# Nanobody substitutions against a Peptidase A2 domain-containing protein

Our target is a Peptidase A2 domain-containing protein from Eubacteriales.

Here is its sequence, which may cover just one domain: MAKIAMHGQGSMKETTGWFIEEMLDTGASVELLESTERTLGGVSFAVLVFEKYFMRASNRASLTVLFTSNGEDLFVDIIGAGGGQGVFFKLSWGSKEDFVYSARKVLEKRDFRELA

And here is the starting nanobody, numbered sequentially along the chain: EVQLVESGGGVVQPGGSLRLSCAASGFTFSRHGMYWYRQAAGIERELIASITVLGETYYVKSVKGRFTISRDNSENTMYLQMNSLRAEDTGLYYCAKRKPGDPSPYFVPDPGRAYWGQGTLVTVSS

Predicted structure:
């Protein structure tokens, strides 16, 4: 499992709208499977689930991205998981890492920084 | 090649309505946010409305409540329904698409970093 956490600033709706379009532009096989947003007690949450098909590896990797906002700060948890049905190489080490790092690169365009 | 073609402009009396269309080709329409701008004589192009991949909408104050942006991904077409038109709405209306990698705010992109149509003229005559 590949995981990173990042921090930046911006509004929830603006940042997630931008992030979705940028992620879809990273590859034609990238798909947004789920998008859910909630607001509770002045805190907003958004969960995005992407999937990418890696044709040469014959597998899929998923990416789950959690945005958490108090209105000023955005915290982003990015979790990649590899795994394709019917493939002996269930460990898609390069695939899930590449997917996570593509999301990191997208967020870095707006000065999000990885948390220690 | 990205191509955007606006249509539906015309002459209308104050209080009237028009519906603009933007036909898109040369890219996967459903994967991109889209934008309407207008340009009155002697003024820079100004954003008036935007719509995201998820259908979230943004409007500038001067048109909010009167204009409605929408999209039909099966037809690769964006629309602008304009109601309660006023003389100050007169201008050339453009649809736009954000260029990849544009760092500017998503709802209000940099006009220097966009693909443009040729525009459709709207005249609200008093």

Every structure and effect we discuss comes from a computational prediction of the interface, and none has been confirmed by experiment.

## Pro103→Gly

We begin in the binder's third complementarity-determining region, CDR3, with Pro103→Gly, and the modelled interaction gets weaker. Pro103 has no consistent contact with the target, yet with glycine there, the binding arrangement becomes uncertain. Proline restricts a backbone while glycine frees it, so the loop may rely on that stiffness. The starting design remains the parent, the best design so far, on which the next candidate is built.

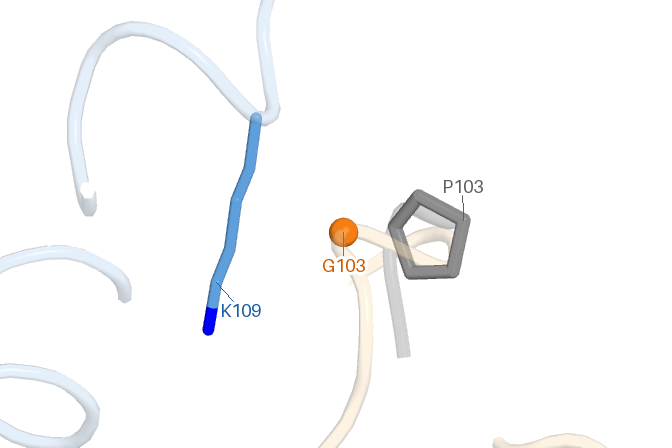
Pro103→Gly is shown near target Lys109, with the old residue in gray, the new one in orange and the target in blue. In every panel, a dashed line is a polar contact in that particular model; some don't hold up in repeat predictions, and the text doesn't count them.

## Gly101→Arg

In the same loop, Gly101→Arg gives a much lower predicted affinity. The glycine just grazes target Glu22, and you might expect arginine to pair with that acid. Instead, the candidate cannot be placed reliably. Perhaps there is too little room for a long side chain, or the loop needs a backbone shape that glycine adopts easily. We keep Gly101.

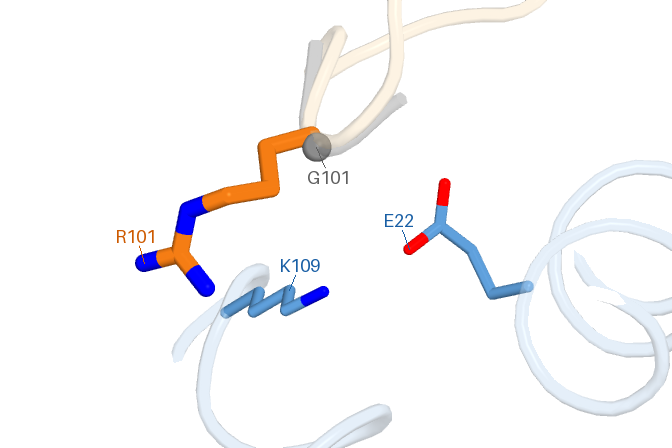
Gly101→Arg is shown with target Glu22 and Lys109, with the candidate laid onto the parent's pose.

## Asp102→Phe

One position along in CDR3, Asp102→Phe makes the modelled interaction far weaker. The aspartate has no persistent partner on the target, and the phenylalanine candidate has no dependable bound position, so contacts do not explain the loss. One possibility is that a bulky hydrophobic ring disturbs a loop suited to a small polar residue. The parent stays as it is.

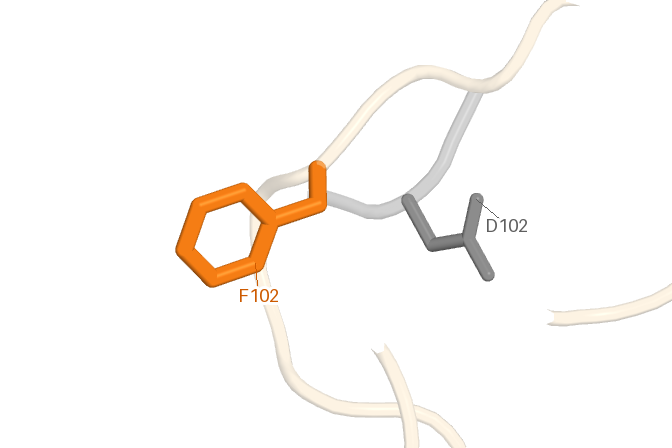
Asp102→Phe is shown with no target residue close enough to be drawn.

## His32→Lys

Now we move to CDR1 for His32→Lys, and predicted affinity is higher. The histidine forms a hydrogen bond with target Glu21. Lysine lies against that glutamate and makes salt bridges with both it and target Asp25.

These acids sit about a turn apart on the same face of a helix. Histidine is mostly uncharged at neutral pH, so the longer, positively charged lysine is plausibly a better match for the patch. This candidate becomes the parent.

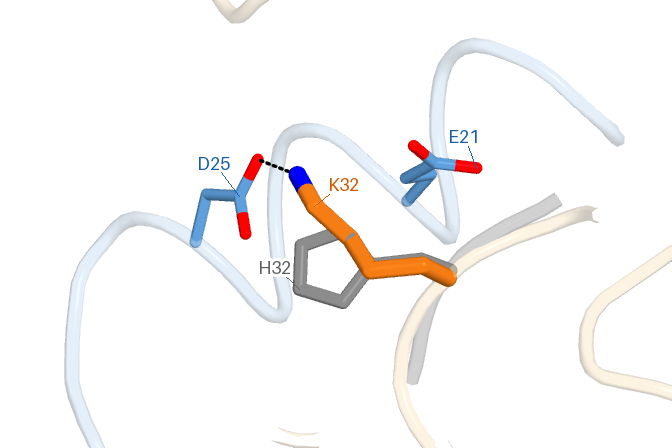
His32→Lys is shown beside target Glu21 and Asp25.

## Pro105→Lys

Back in CDR3, the modelled interaction gets weaker with Pro105→Lys. Proline only brushes target Glu14, whereas lysine rests against it. Binder Gly101 also gains a backbone hydrogen bond to target Glu22, and binder Pro103 meets target Lys109.

But look next door. Binder Tyr106 loses its backbone hydrogen bond to target Glu14 and its packing against Gly17 and Trp18, while binder Glu56 ends up near the like charge of target Glu37. Accommodating the long lysine may shift the interface at a cost that outweighs the gains. The substitution is dropped.

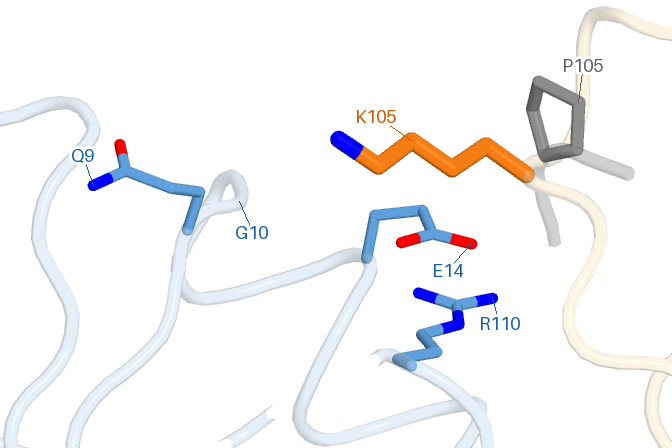
Pro105→Lys is shown with target Gln9, Gly10, Glu14 and Arg110.

## Tyr106→Gly

With Tyr106→Gly, also in CDR3, predicted affinity is far lower. The tyrosine lies across Glu14, Gly17, Trp18 and Glu21 of the target helix and hydrogen-bonds to Glu21. Glycine preserves just the backbone hydrogen bond to Glu14, and binder Glu56 again approaches target Glu37.

Target Gly17 has no side chain, so it probably leaves a hollow that the ring fills and another glycine cannot. We retain Tyr106.

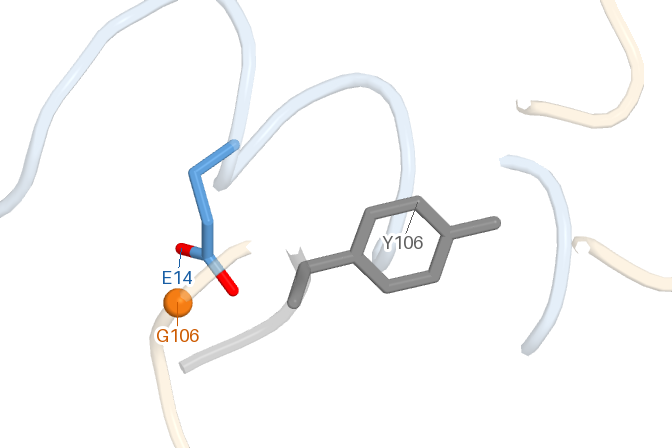
Tyr106→Gly is shown with target Glu14, with the parent laid onto the candidate's pose.

## Arg31→Phe

The CDR1 substitution Arg31→Phe weakens the modelled interaction sharply. Arginine sits where the target helix gives way to a loop. It donates hydrogen bonds to the backbone of target Leu24, Gly27 and Val30, leans on Leu24, and forms a salt bridge with target Glu31.

Phenylalanine offers neither the donors nor the charge, which may be why the prediction no longer settles on a bound arrangement. Arg31 stays.

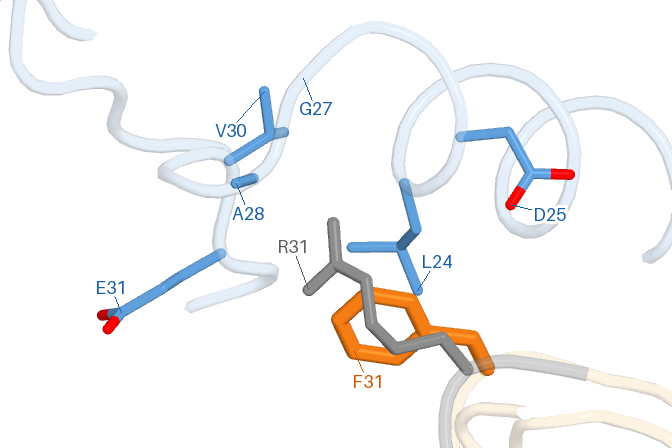
Arg31→Phe is shown among target Leu24, Asp25, Gly27, Ala28, Val30 and Glu31.

## Glu56→Asp

Turning to CDR2, we have Glu56→Asp, and the modelled interaction gets stronger. Both acids form a salt bridge with target Lys13, but aspartate, shorter by a methylene group, also nestles against that lysine. Elsewhere, binder Arg98 gains a salt bridge with target Glu21.

The shorter side chain may allow a closer fit, though we cannot separate the local effect from the distant one. Asp56 joins Lys32 in the parent.

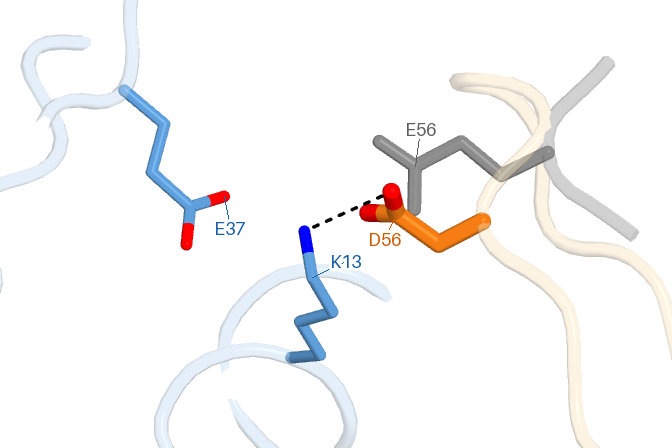
Glu56→Asp is shown with target Lys13 and Glu37.

## Arg31→Met

Predicted affinity is much lower when we return to CDR1 with Arg31→Met. In this parent, arginine lacks its salt bridge to target Glu31, but still touches target Leu24 and hydrogen-bonds to the backbone of Leu24, Gly27 and Val30. With methionine, the placement becomes unreliable.

Methionine is also long and flexible, so reach alone appears insufficient without arginine's polar tip. The parent is unchanged.

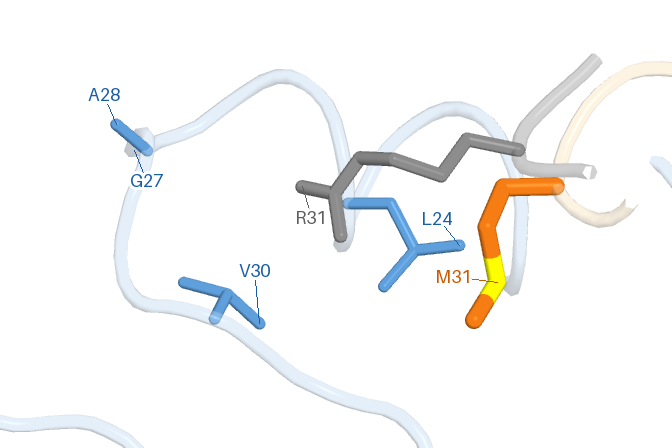
Arg31→Met is shown with target Leu24, Gly27, Ala28 and Val30.

## Pro105→Asn

In CDR3, Pro105→Asn raises predicted affinity. Where proline makes glancing contact with target Glu14, asparagine settles against it.

Recall that lysine also reaches this glutamate, but disrupts the contacts of binder Tyr106. No such disruption appears here, suggesting that a compact polar side chain fits without crowding its neighbor. The parent now carries His32→Lys + Glu56→Asp + Pro105→Asn.

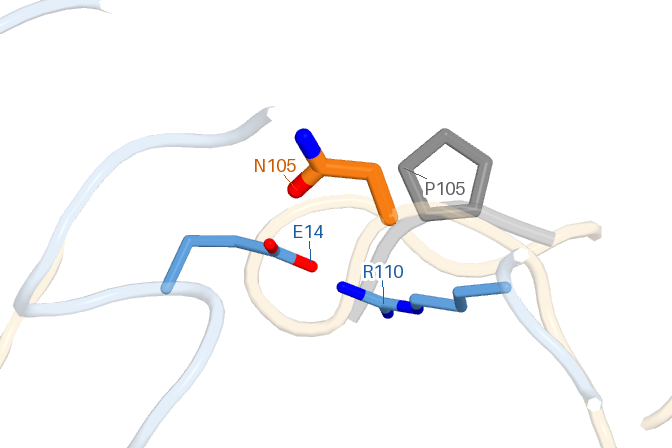
Pro105→Asn is shown with target Glu14 and Arg110.

## Arg31→Trp

Our next candidate carries Arg31→Trp in CDR1, and its modelled interaction is weaker. Tryptophan maintains contact with target Leu24. It gives up arginine's hydrogen bonds to the target backbone, along with the salt bridge to target Glu31, which is present again in this parent.

The broad ring may compensate in part through packing, since the loss is milder than those seen with phenylalanine and methionine on earlier parents. Still, each replacement suggests that arginine's polar contacts matter, and we keep it.

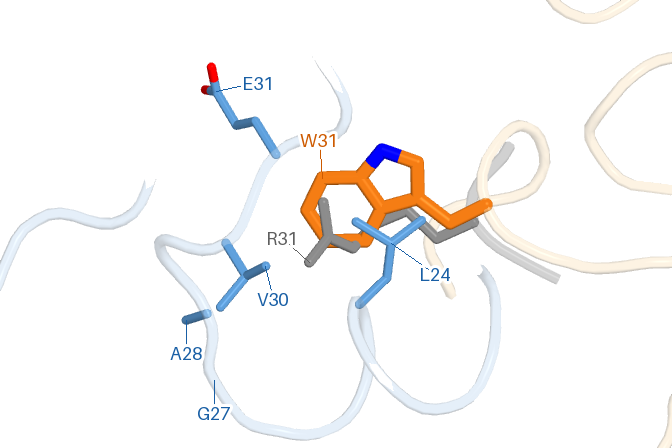
Arg31→Trp is shown with target Leu24, Gly27, Ala28, Val30 and Glu31.

## Tyr106→Leu

The CDR3 substitution Tyr106→Leu leaves predicted affinity about the same. Leucine retains the backbone hydrogen bond to target Glu14 and still covers Glu14, Gly17 and Trp18, although it no longer touches or hydrogen-bonds to Glu21.

Around it, target Glu21 trades a salt bridge with binder Arg98 for one with binder Lys32, a pairing that has lapsed in the parent. Arg98 sits near the like charge of target Arg110, and binder Val53 and Asp56 lose their packing against target Ile20 and Lys13, respectively.

Set beside the glycine result, this suggests that covering the helix matters more than having tyrosine's hydroxyl. With no clear gain, the parent keeps Tyr106.

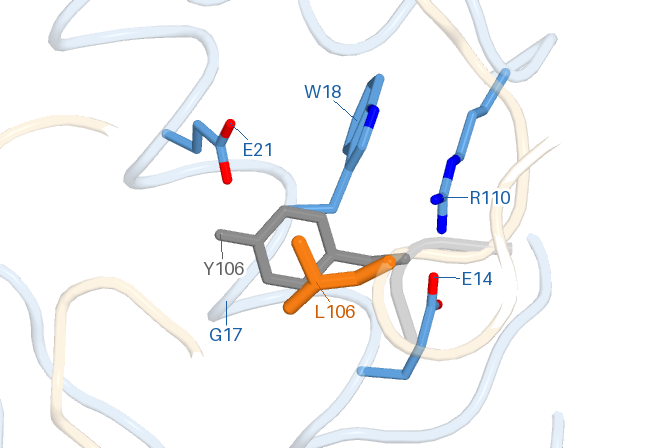
Tyr106→Leu is shown with target Glu14, Gly17, Trp18, Glu21 and Arg110.

## Asn105→Trp

At the neighboring position, Asn105→Trp produces a far weaker modelled interaction. Both side chains lie against target Glu14. Binder Arg98 loses its salt bridge to target Glu21, but that also happens in the Leu106 candidate without an overall penalty, so the contacts do not fully explain this drop.

Size is a reasonable guess, since lysine and tryptophan both fare worse here than the smaller residues they replace. Asn105 is retained.

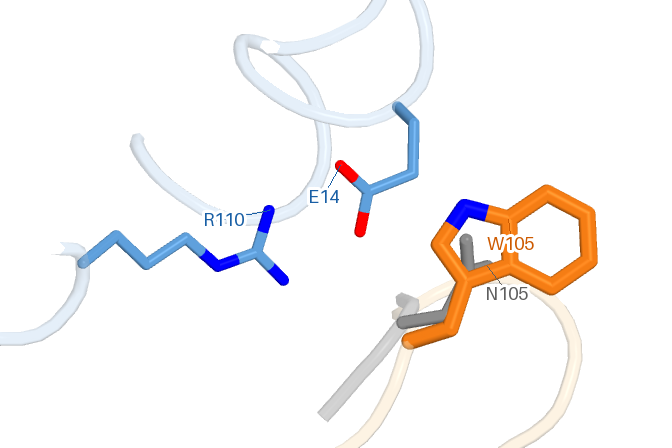
Asn105→Trp is shown with target Glu14 and Arg110.

## Asp56→Lys

Reversing a charge in CDR2 with Asp56→Lys lowers predicted affinity. Aspartate's packing and salt bridge with target Lys13 disappear, and the new lysine finds no lasting partner. Binder Leu54 picks up contact with target Leu32, apparently too little to compensate.

Both acids at this position pair with target Lys13, so charge complementarity is the likely explanation. We stay with Asp56.

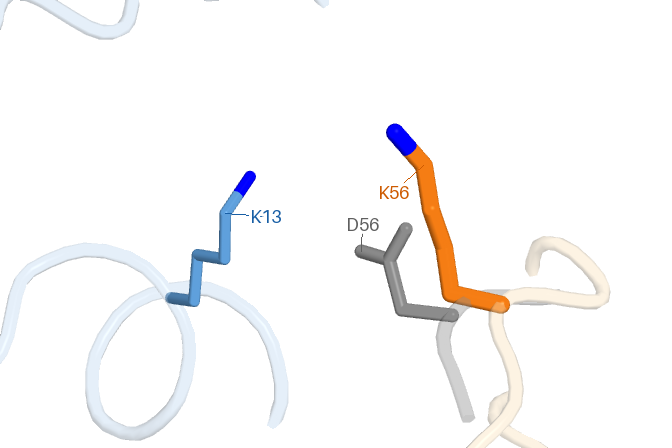
Asp56→Lys is shown with target Lys13.

## Tyr106→His

With Tyr106→His in CDR3, the modelled interaction gets weaker. Histidine preserves tyrosine's packing against target Glu14, Gly17, Trp18 and Glu21 and the hydrogen bonds to Glu14 and Glu21. It even adds a hydrogen bond to the backbone of Gly17, so the local contacts do not account for the result.

Farther off, binder Lys32 regains its salt bridge to target Glu21, while binder Arg98 loses its bridges to target Glu21 and Glu22 and lies near target Arg110. The cost may come from that rearrangement, or from histidine being a more polar cover for this surface than tyrosine or leucine. The parent stands.

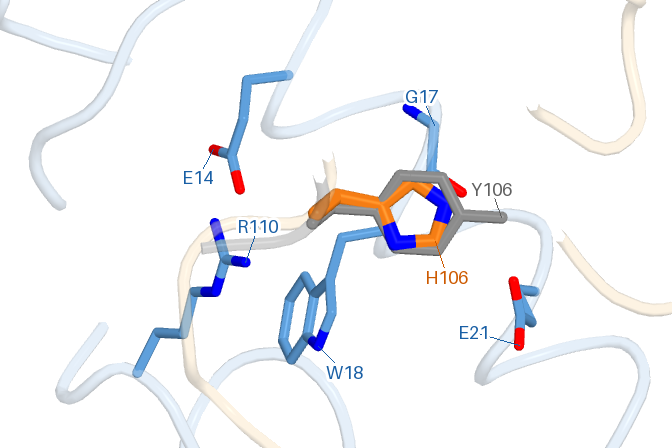
Tyr106→His is shown with target Glu14, Gly17, Trp18, Glu21 and Arg110.

## His32→Lys + Glu56→Asp + Pro105→Asn

The best design in the series combines His32→Lys + Glu56→Asp + Pro105→Asn. Its predicted affinity is far higher than that of the starting nanobody, and its interface is modelled with confidence.

Here is its sequence: EVQLVESGGGVVQPGGSLRLSCAASGFTFSRKGMYWYRQAAGIERELIASITVLGDTYYVKSVKGRFTISRDNSENTMYLQMNSLRAEDTGLYYCAKRKPGDPSNYFVPDPGRAYWGQGTLVTVSS

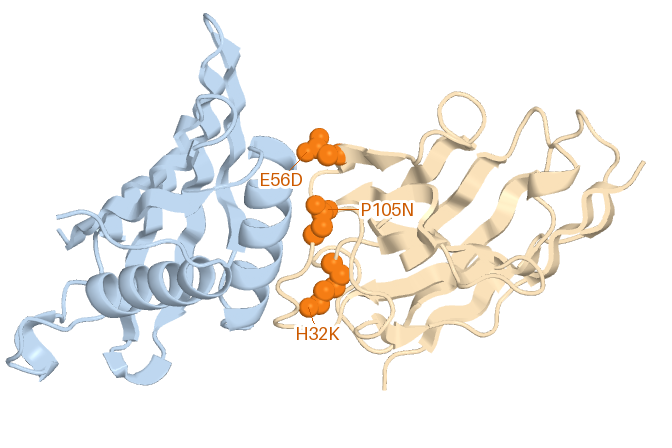
The whole complex is shown with the target in pale blue, the binder in pale orange and the side chains of His32→Lys + Glu56→Asp + Pro105→Asn as orange spheres.

## What this target wants from a binder

The predictions favor a binder that matches the charges along the target helix from Lys13 to Asp25. In the best design, binder Lys32 pairs with target Asp25, and binder Arg98 with target Glu21 and Glu22. Opposite target Lys13, binder position 56 prefers an acid, with aspartate ahead of glutamate. At the helix's other end, binder position 31 favors arginine, which can hydrogen-bond to the target backbone.

They also favor close coverage of that helix. Binder position 106 does best with tyrosine or leucine over target Gly17 and Trp18, and position 105 with a compact asparagine against target Glu14. Binder Val53 and Leu54 cover target Ile20, and binder Phe107 meets target Lys13 and Glu14, although no candidate tests these positions or Arg98 directly.

What should you avoid in the binder? The predictions disfavor hydrophobic replacements for Arg31, a positive charge at 56, long or bulky side chains at 105, and glycine or histidine at 106. They also argue for care with Gly101, Asp102 and Pro103. These make little contact at the start, yet each substitution tried there lowers predicted affinity, and in the best design they form backbone hydrogen bonds to target Glu22, Trp18 and Arg110, respectively. Preserving the shape of that loop appears to be part of fitting this target.